# A nanobody against a RelE/ParE family toxin

The target is a type II toxin-antitoxin system RelE/ParE family toxin from Longimicrobium sp.

Target sequence: MDDSVKVLTSPWYMLELRALPRDHQDQIQRKLIAFAAKGWSAAMADQTVKHLQDGIYELRVLAHGPAFRLLFFVVPGRRPRLIVVTTCAAKSLTLKRRLLDAEIRRAKGRRTAWMENDKKDEEGTDER

Starting nanobody, numbered sequentially along the chain: EVQLVESGGGLVQAGGSLRLSCVASGIFFYLYRLAWYRQPPGNERDWVATITDERTRYADSVKGRFTVSRDNAKNTLYLQMNSLEPEDTATYYCWDRWWKIWGQGTLVTVSS

Structure prediction before any mutation:
Amino acid sequence: MDDSVKVLTSPWYMLELRALPRDHQDQIQRKLIAFAAKGWSAAMADQTVKHLQDGIYELRVLAHGPAFRLLFFVVPGRRPRLIVVTTCAAKSLTLKRRLLDAEIRRAKGRRTAWMENDKKDEEGTDER
Amino acid sequence: EVQLVESGGGLVQAGGSLRLSCVASGIFFYLYRLAWYRQPPGNERDWVATITDERTRYADSVKGRFTVSRDNAKNTLYLQMNSLEPEDTATYYCWDRWWKIWGQGTLVTVSS
Repeated sequence: MDDSVKVLTSPWYMLELRALPRDHQDQIQRKLIAFAAKGWSAAMADQTVKHLQDGIYELRVLAHGPAFRLLFFVVPGRRPRLIVVTTCAAKSLTLKRRLLDAEIRRAKGRRTAWMENDKKDEEGTDER
Repeated sequence: EVQLVESGGGLVQAGGSLRLSCVASGIFFYLYRLAWYRQPPGNERDWVATITDERTRYADSVKGRFTVSRDNAKNTLYLQMNSLEPEDTATYYCWDRWWKIWGQGTLVTVSS
């Protein structure tokens, strides 16, 4: 029950996803759906998802050949757990810390933008 | 692509009831923040109601008469309209704040 995961995708994620070949798009989407069905505790335990930095998490996707990572954050205080997928990036075969740091920074910026919009909506600023 | 499609509009007599539906399609795993707006003939689009996980909110003119609800299994938002009045005549639109998209609208006509 409380292990359920609700997934909200983002326009940023969509643009990045649509830039990939269709086969990869389908594999990434299937993995995201499988994560939501599996639930939080199981996904963390088997390392399907893992914490990267400062509340940014990674869902790893192995396509036939390349690997991808989806970056997401957890919206505080929501039940069941709500995640927002901010980023879809190809995973380098050569580990480059600078590339990963850039991806995390981008995800944090997108989180900030989402939180600001969500705060305005809760205060009723969109009634016009 | 993400789309919203309204349905359920029609002709109804004053005092009557209608239920509108808004179905979301596309890669949309969860309906997070949706709103109903309406546009009376020859007038601007007015806010009617908003639903999120945590609350619903209503315009004063419809409070107590209209109820929003949702069915996540069907990716559908509902607007139950009771005690309809002629001034409720309008095209009703579903709006998703996050994706910034509108539906095509569904016409409600309330006759006296």

Every structure and binding effect described here is a computational prediction, with no experimental measurement behind it.

## Position 97 in CDR3

The swap Arg97→Leu in the binder's CDR3 is predicted to be tolerated, leaving binding about level with the starting design. Arg97 forms salt bridges with the target's Asp121 and Asp126, whereas the uncharged leucine only grazes Asp121. In the framework, Tyr37 picks up a contact with target Arg128, and Trp47 moves from target Glu127 to Asp126. The salt bridges appear dispensable, perhaps because this acidic stretch of the target can settle against the binder in several ways. The starting design stays in place.

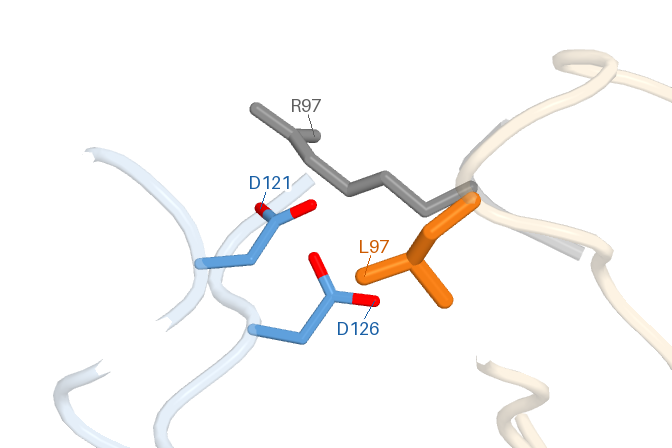
Arg97→Leu beside target Asp121 and Asp126, with the old side chain in gray, the new one in orange and the target's residues in blue. Dashes in these pictures mark polar contacts in a single prediction; the text counts only contacts that most of the models share.

## The CDR1 tyrosines

In CDR1, Tyr30→Arg is predicted to weaken binding. The binder's tyrosine hydrogen-bonds to target Lys6 and rests against both Lys6 and Leu82, two strand residues. With arginine, the model finds no reliable placement for the binder. A flat ring suits the hydrocarbon surfaces of lysine and leucine, so its loss is a plausible cause, and a positive charge near Lys6 may add to the cost. Tyr30 is retained.

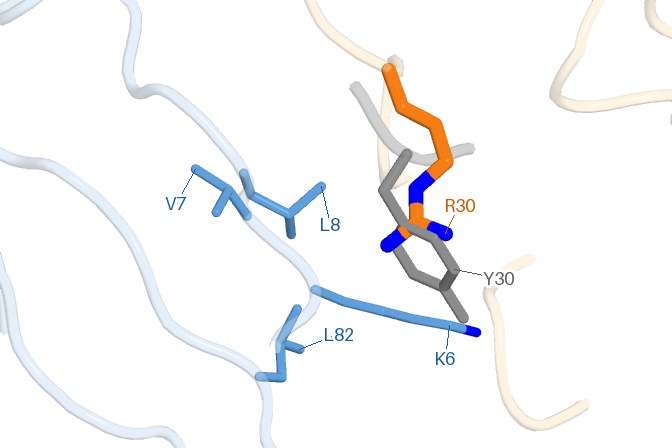
Tyr30→Arg with target Lys6, Val7, Leu8 and Leu82.

The nearby swap Tyr32→Phe is also predicted to be damaging. The binder's Tyr32 lies against target Leu8, Arg78, Leu82, Trp114 and Asp118, and it hydrogen-bonds to Arg78 and Asp118. Phenylalanine keeps the ring and lacks only the hydroxyl, yet the mutant has no trustworthy bound structure. This suggests that the site needs a polar tip as well as a hydrophobic body. The swap is dropped.

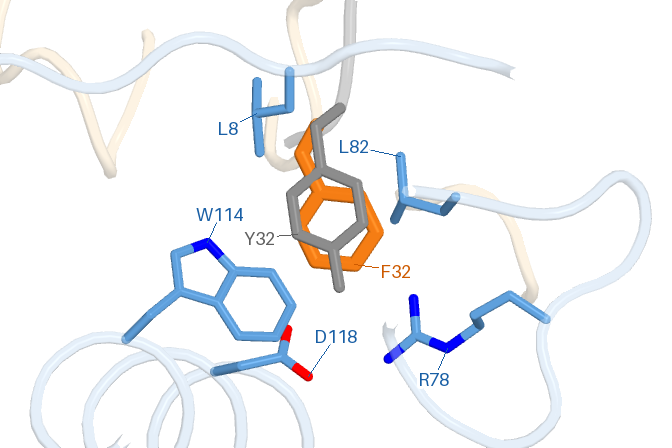
Tyr32→Phe, with the mutant laid onto the earlier design's pose, among target Leu8, Arg78, Leu82, Trp114 and Asp118.

## Positions 54 and 55 in CDR2

Predicted binding is essentially unchanged by Glu54→Ser. The binder's glutamate has mixed surroundings: it forms a salt bridge with target Arg78 but lies close to the like-charged Glu122. Serine merely brushes Glu122. Its neighbors may compensate, since binder Asp53 now pairs with Arg78 and binder Arg55 with Glu122. Farther away, binder Trp98 loses contact with target Leu8. The mutant is not carried forward.

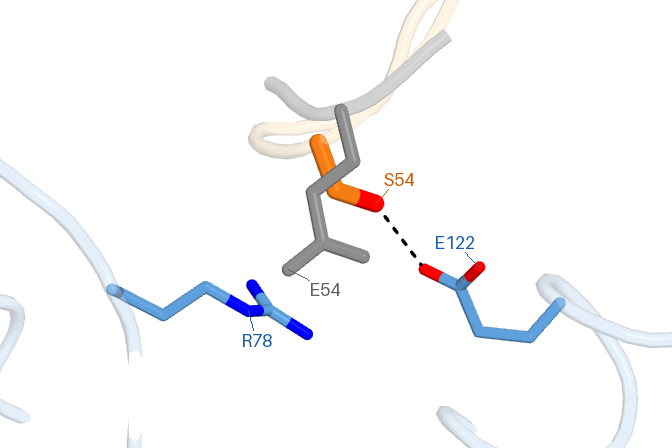
Glu54→Ser near target Arg78 and Glu122.

Glu54→Pro is likewise predicted to be tolerated. Proline gives up the salt bridge to target Arg78 and makes no lasting contact of its own, while binder Arg55 again pairs with target Glu122. The attraction and repulsion felt by the original glutamate may roughly cancel. The starting sequence remains the best design so far.

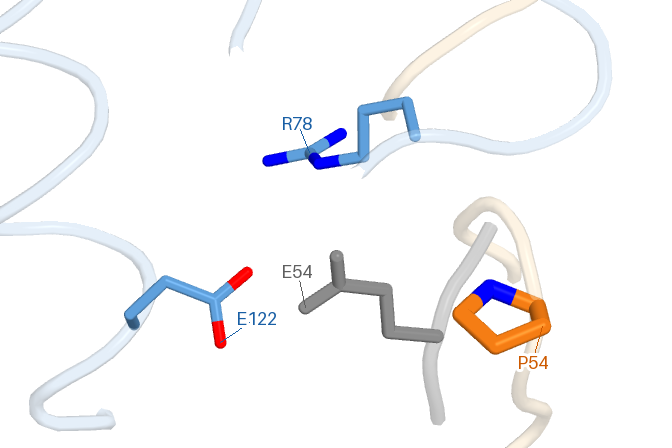
Proline in place of binder Glu54, shown with target Arg78 and Glu122.

One position along, Arg55→Met is predicted to make little difference to binding. The binder's arginine lies against target Glu122 and hydrogen-bonds to its backbone. Methionine cannot donate that bond through its side chain and does not stay in contact. Binder Tyr37 gains a hydrogen bond to the backbone of target Glu127, and binder Arg33 loses its salt bridge with Asp118. Like Arg97, this arginine seems to contribute little on balance, and the design is left as it was.

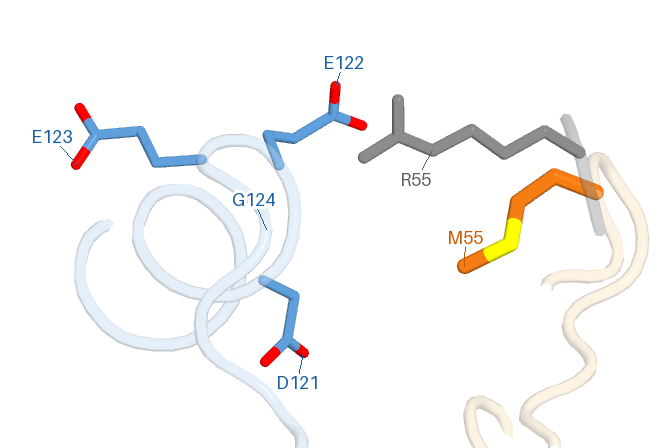
Arg55→Met alongside target Asp121, Glu122, Glu123 and Gly124.

Shortening the binder's acid with Glu54→Asp is predicted to strengthen binding. Aspartate keeps the negative charge but has no persistent contact with the target. Both the salt bridge to Arg78 and the close approach to Glu122 disappear, and binder Trp98 loses its contact with target Leu8. These changes do not explain the gain, because serine and proline also remove the clash of charges without any net benefit. The Asp54 mutant becomes the best design so far.

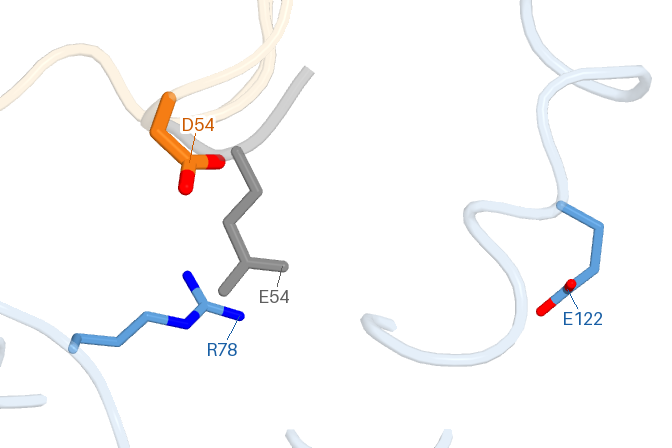
Glu54→Asp with target Arg78 and Glu122.

## CDR1 and CDR3 along the target's N-terminal segment

With Asp54 in place, Tyr32→Phe is predicted to weaken binding severely. The binder's tyrosine still sits among target Leu8, Leu82 and Trp114 and hydrogen-bonds to Arg78 and Asp118. Without the hydroxyl, the complex again cannot be modelled with confidence. A similar result in two backgrounds supports the inference that these hydrogen bonds help anchor the binder. Tyr32 stays.

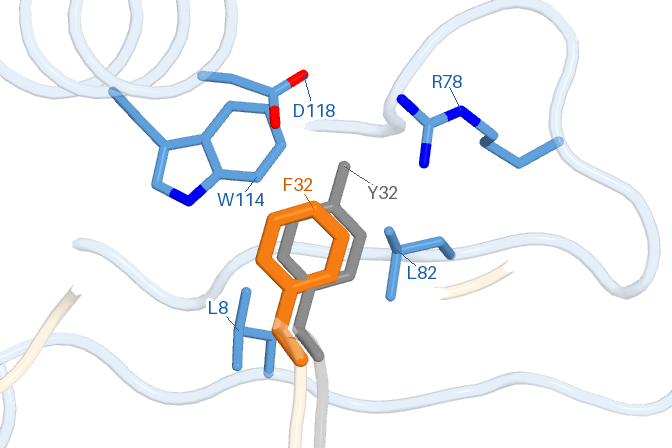
Tyr32→Phe, with the mutant superimposed on the earlier design's pose, beside target Leu8, Arg78, Leu82, Trp114 and Asp118.

The CDR1 swap Phe29→Thr is predicted to be highly advantageous. The binder's phenylalanine makes nonpolar contacts with target Val7, Thr9, Leu32 and Ile33. The smaller threonine rests against Thr9 and hydrogen-bonds to both its side chain and its backbone. Meanwhile, the adjacent binder Phe28 gains contacts with Val7 and Leu32, and binder Arg33 loses its salt bridge with target Asp118.

The likely benefit is a division of labor: one phenylalanine still covers the hydrophobic patch, while threonine adds directional bonds that a phenyl ring cannot make. Thr29 joins Asp54 in the best design so far.

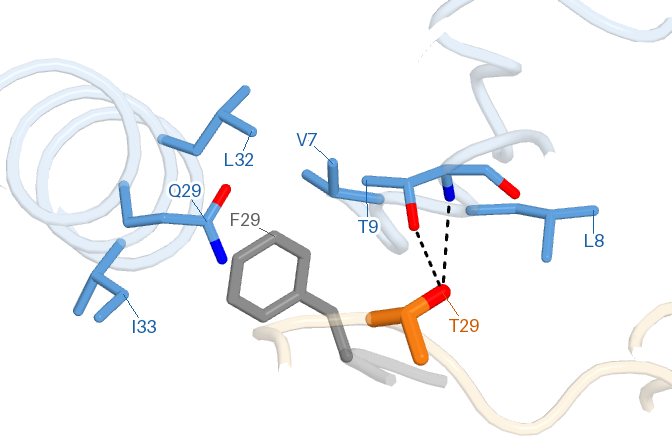
Phe29→Thr amid target Val7, Leu8, Thr9, Gln29, Leu32 and Ile33.

In CDR3, Trp99→Arg is predicted to be very damaging. The binder's tryptophan covers target Thr9, Ser10, Pro11 and Met14, where a loop leads into a helix. Arginine makes only a glancing contact with target Leu8, and the whole binder shifts. Binder Thr29 loses both hydrogen bonds to Thr9, and binder Ile27 leaves Met14. New contacts from binder Phe28 to Thr9 and from binder Arg33 to Asp118 do not make up the difference. A broad, rigid ring probably suits this uncharged surface much better than a flexible, charged chain, and Trp99 is kept.

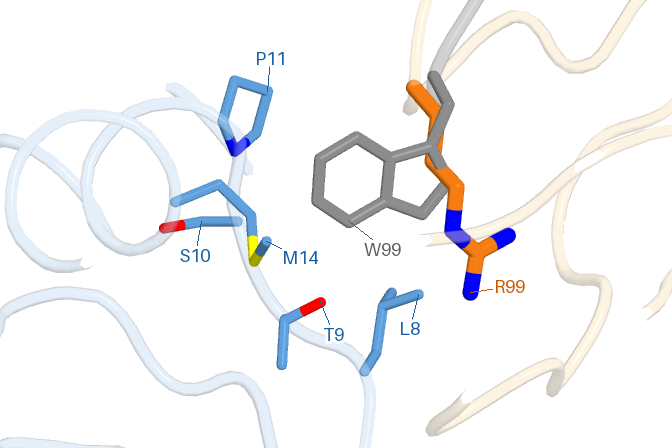
Trp99→Arg with target Leu8, Thr9, Ser10, Pro11 and Met14.

## CDR2 and its charged partners

Stronger binding is predicted for Thr52→Lys. The binder's threonine has no stable contact with the target, but the longer lysine reaches Asp118, forming a salt bridge with its side chain and a hydrogen bond to its backbone. Binder Arg33 makes the same two interactions, and framework Val2 gains a contact with target Met14. In exchange, binder Arg33 and Arg97 stop resting against Asp121, and binder Arg57 loses its salt bridge with Glu127.

Asp118 lies in a helix and already bonds to binder Tyr32, so it may be a firmer partner for positive charge than the acids beyond it. Lys52 is carried forward with Thr29 and Asp54.

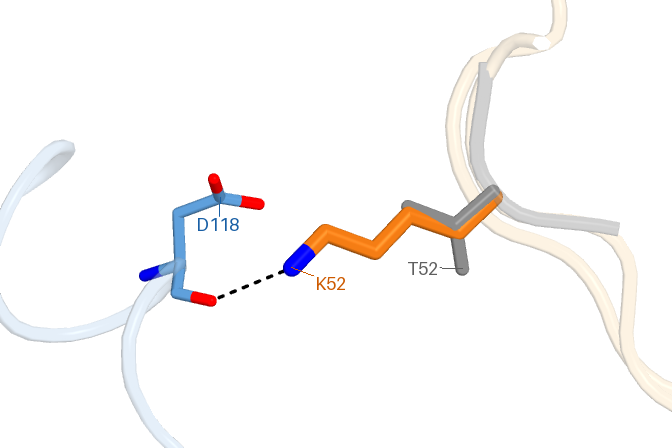
Thr52→Lys next to target Asp118.

Next door, Asp53→Asn is predicted to weaken binding. In the best design so far, the binder's aspartate forms salt bridges with both Lys6 and Arg78 of the target. Asparagine is similar in size but neutral, and it keeps only marginal contact with Arg78. Binder Trp47 gains a contact with target Asp126, evidently too little to compensate. With shape nearly conserved, the lost charge is the likely cause. Asp53 is retained.

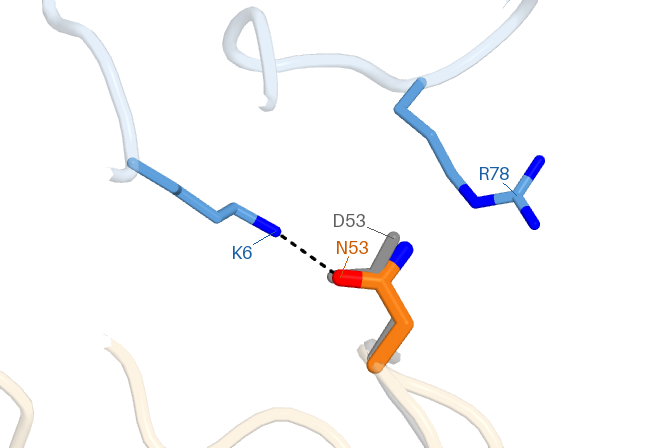
Asp53→Asn with target Lys6 and Arg78.

## CDR1 around target Leu82

Tyr32→Gly is predicted to weaken binding sharply. Glycine removes the binder ring that lies against target Leu8, Leu82, Trp114 and Asp118, together with the hydrogen bonds to Arg78 and Asp118. No dependable binding arrangement emerges. The swap presumably leaves this site empty and may also loosen the loop, and it is not adopted.

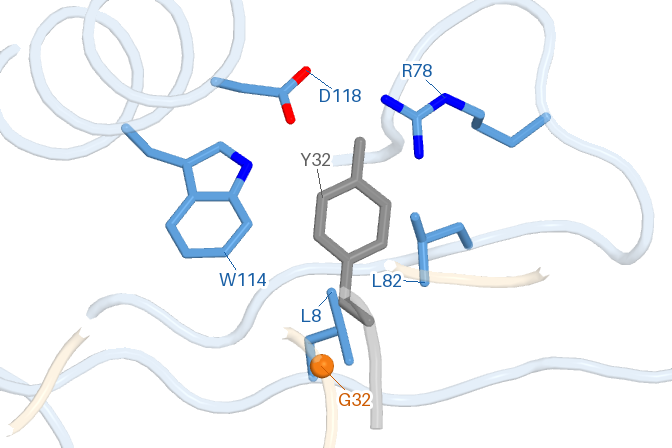
Tyr32→Gly at the site formed by target Leu8, Arg78, Leu82, Trp114 and Asp118.

A large loss of binding is also predicted for Tyr32→Asp. Aspartate might seem a partner for target Arg78, but it keeps none of the tyrosine's contacts, and the binder moves to a different position. Binder Val2, Gly26 and Ile27 lose their contacts with target Met14, Arg18 and Tyr13, respectively. Binder Ile27 instead meets Ile33, Phe28 meets Thr9 and Tyr30 meets Leu8. Taken with phenylalanine and glycine, this suggests that neither a ring nor a polar group is enough alone. Tyrosine supplies both and remains in the design.

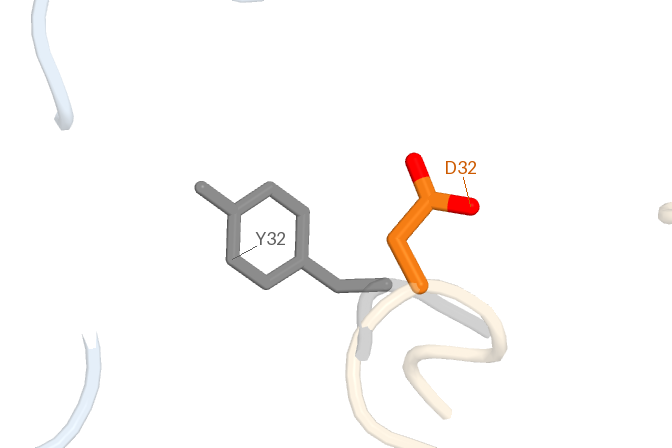
Tyr32→Asp, with the old binder laid onto the new pose and no target residue close enough to be drawn.

The swap Tyr30→Asp is predicted to be severely damaging. The binder's Tyr30 now lies against target Lys6, Val7 and Leu82, and its backbone hydrogen-bonds to that of Val7. With aspartate, the binder's placement becomes too uncertain to interpret. Since both arginine and aspartate fare poorly here, the loss of ring packing is a better explanation than the sign of the charge. The best design so far keeps its tyrosine.

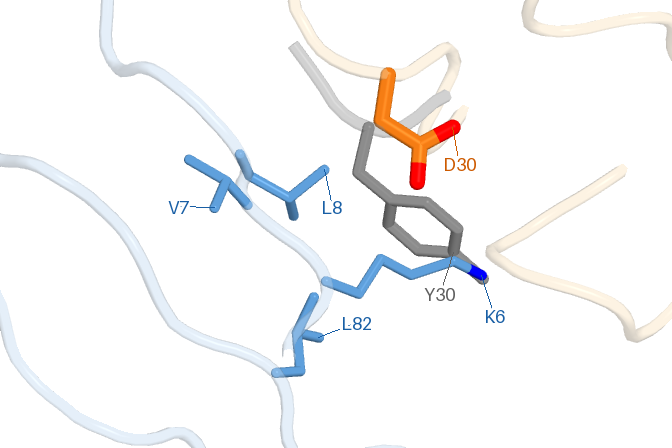
Tyr30→Asp beside target Lys6, Val7, Leu8 and Leu82.

## Position 50 at the base of CDR2

Thr50→Gly is predicted to be tolerated, with no clear change in binding. The binder's threonine only skims target Glu123, and glycine has no sustained contact, so there is probably little to lose. The swap is not carried forward.

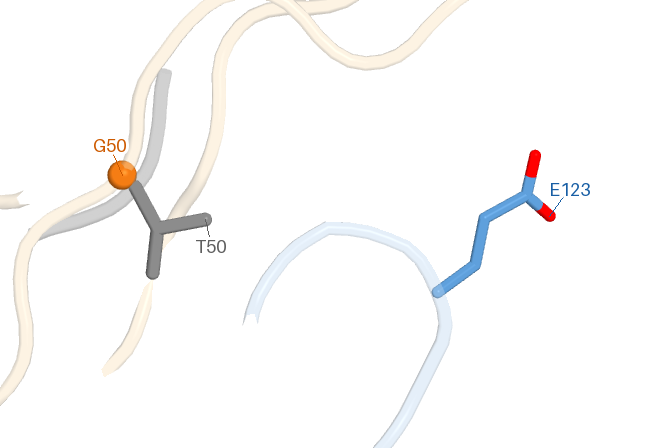
Thr50→Gly near target Glu123.

## The resulting complex

The best design overall combines Phe29→Thr, Thr52→Lys and Glu54→Asp. It is predicted to bind much more strongly than the starting nanobody, and its interface is modelled with confidence.

Final sequence: EVQLVESGGGLVQAGGSLRLSCVASGIFTYLYRLAWYRQPPGNERDWVATIKDDRTRYADSVKGRFTVSRDNAKNTLYLQMNSLEPEDTATYYCWDRWWKIWGQGTLVTVSS

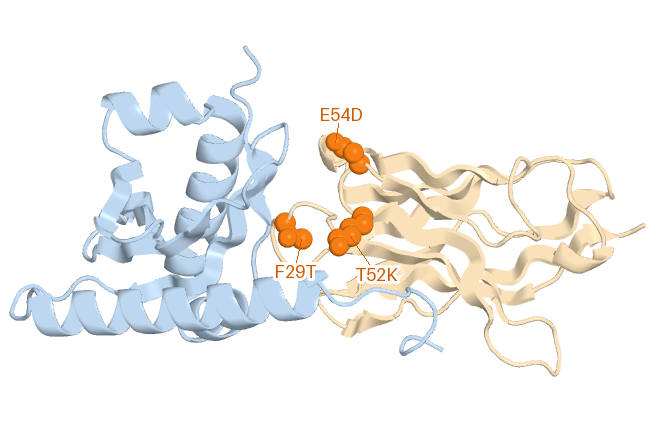
The whole final complex, with the target in pale blue, the binder in pale orange and the side chains that differ from the start as orange spheres.

## What this target wants from a binder

The predictions favor an aromatic core in CDR1 and CDR3. Binder position 32 calls for tyrosine, with its ring against target Leu8, Leu82 and Trp114 and its hydroxyl bonded to Arg78 and Asp118. Tyr30 covers the target's Lys6, Val7 and Leu82, while Trp99 covers Pro11 and Met14. At binder position 29, a small hydroxyl-bearing side chain suits target Thr9, with Phe28 taking the hydrophobic patch beside it. Phe28 and Trp98 both make extensive modelled contacts, although neither is tested by a swap.

Around this core, the predictions favor specific charge pairs: lysine at binder position 52 for target Asp118, and aspartate at 53 for target Lys6 and Arg78. Aspartate is also preferred at 54, for reasons the contacts leave open. Binder positions 50, 55 and 97 appear more forgiving, and salt bridges from Arg97 to the target's acidic tail seem to add little.

The changes to avoid, according to the predictions, are replacing Tyr30, Tyr32 or Trp99 with a charged residue, removing the ring or even just the hydroxyl of Tyr32, and neutralizing Asp53.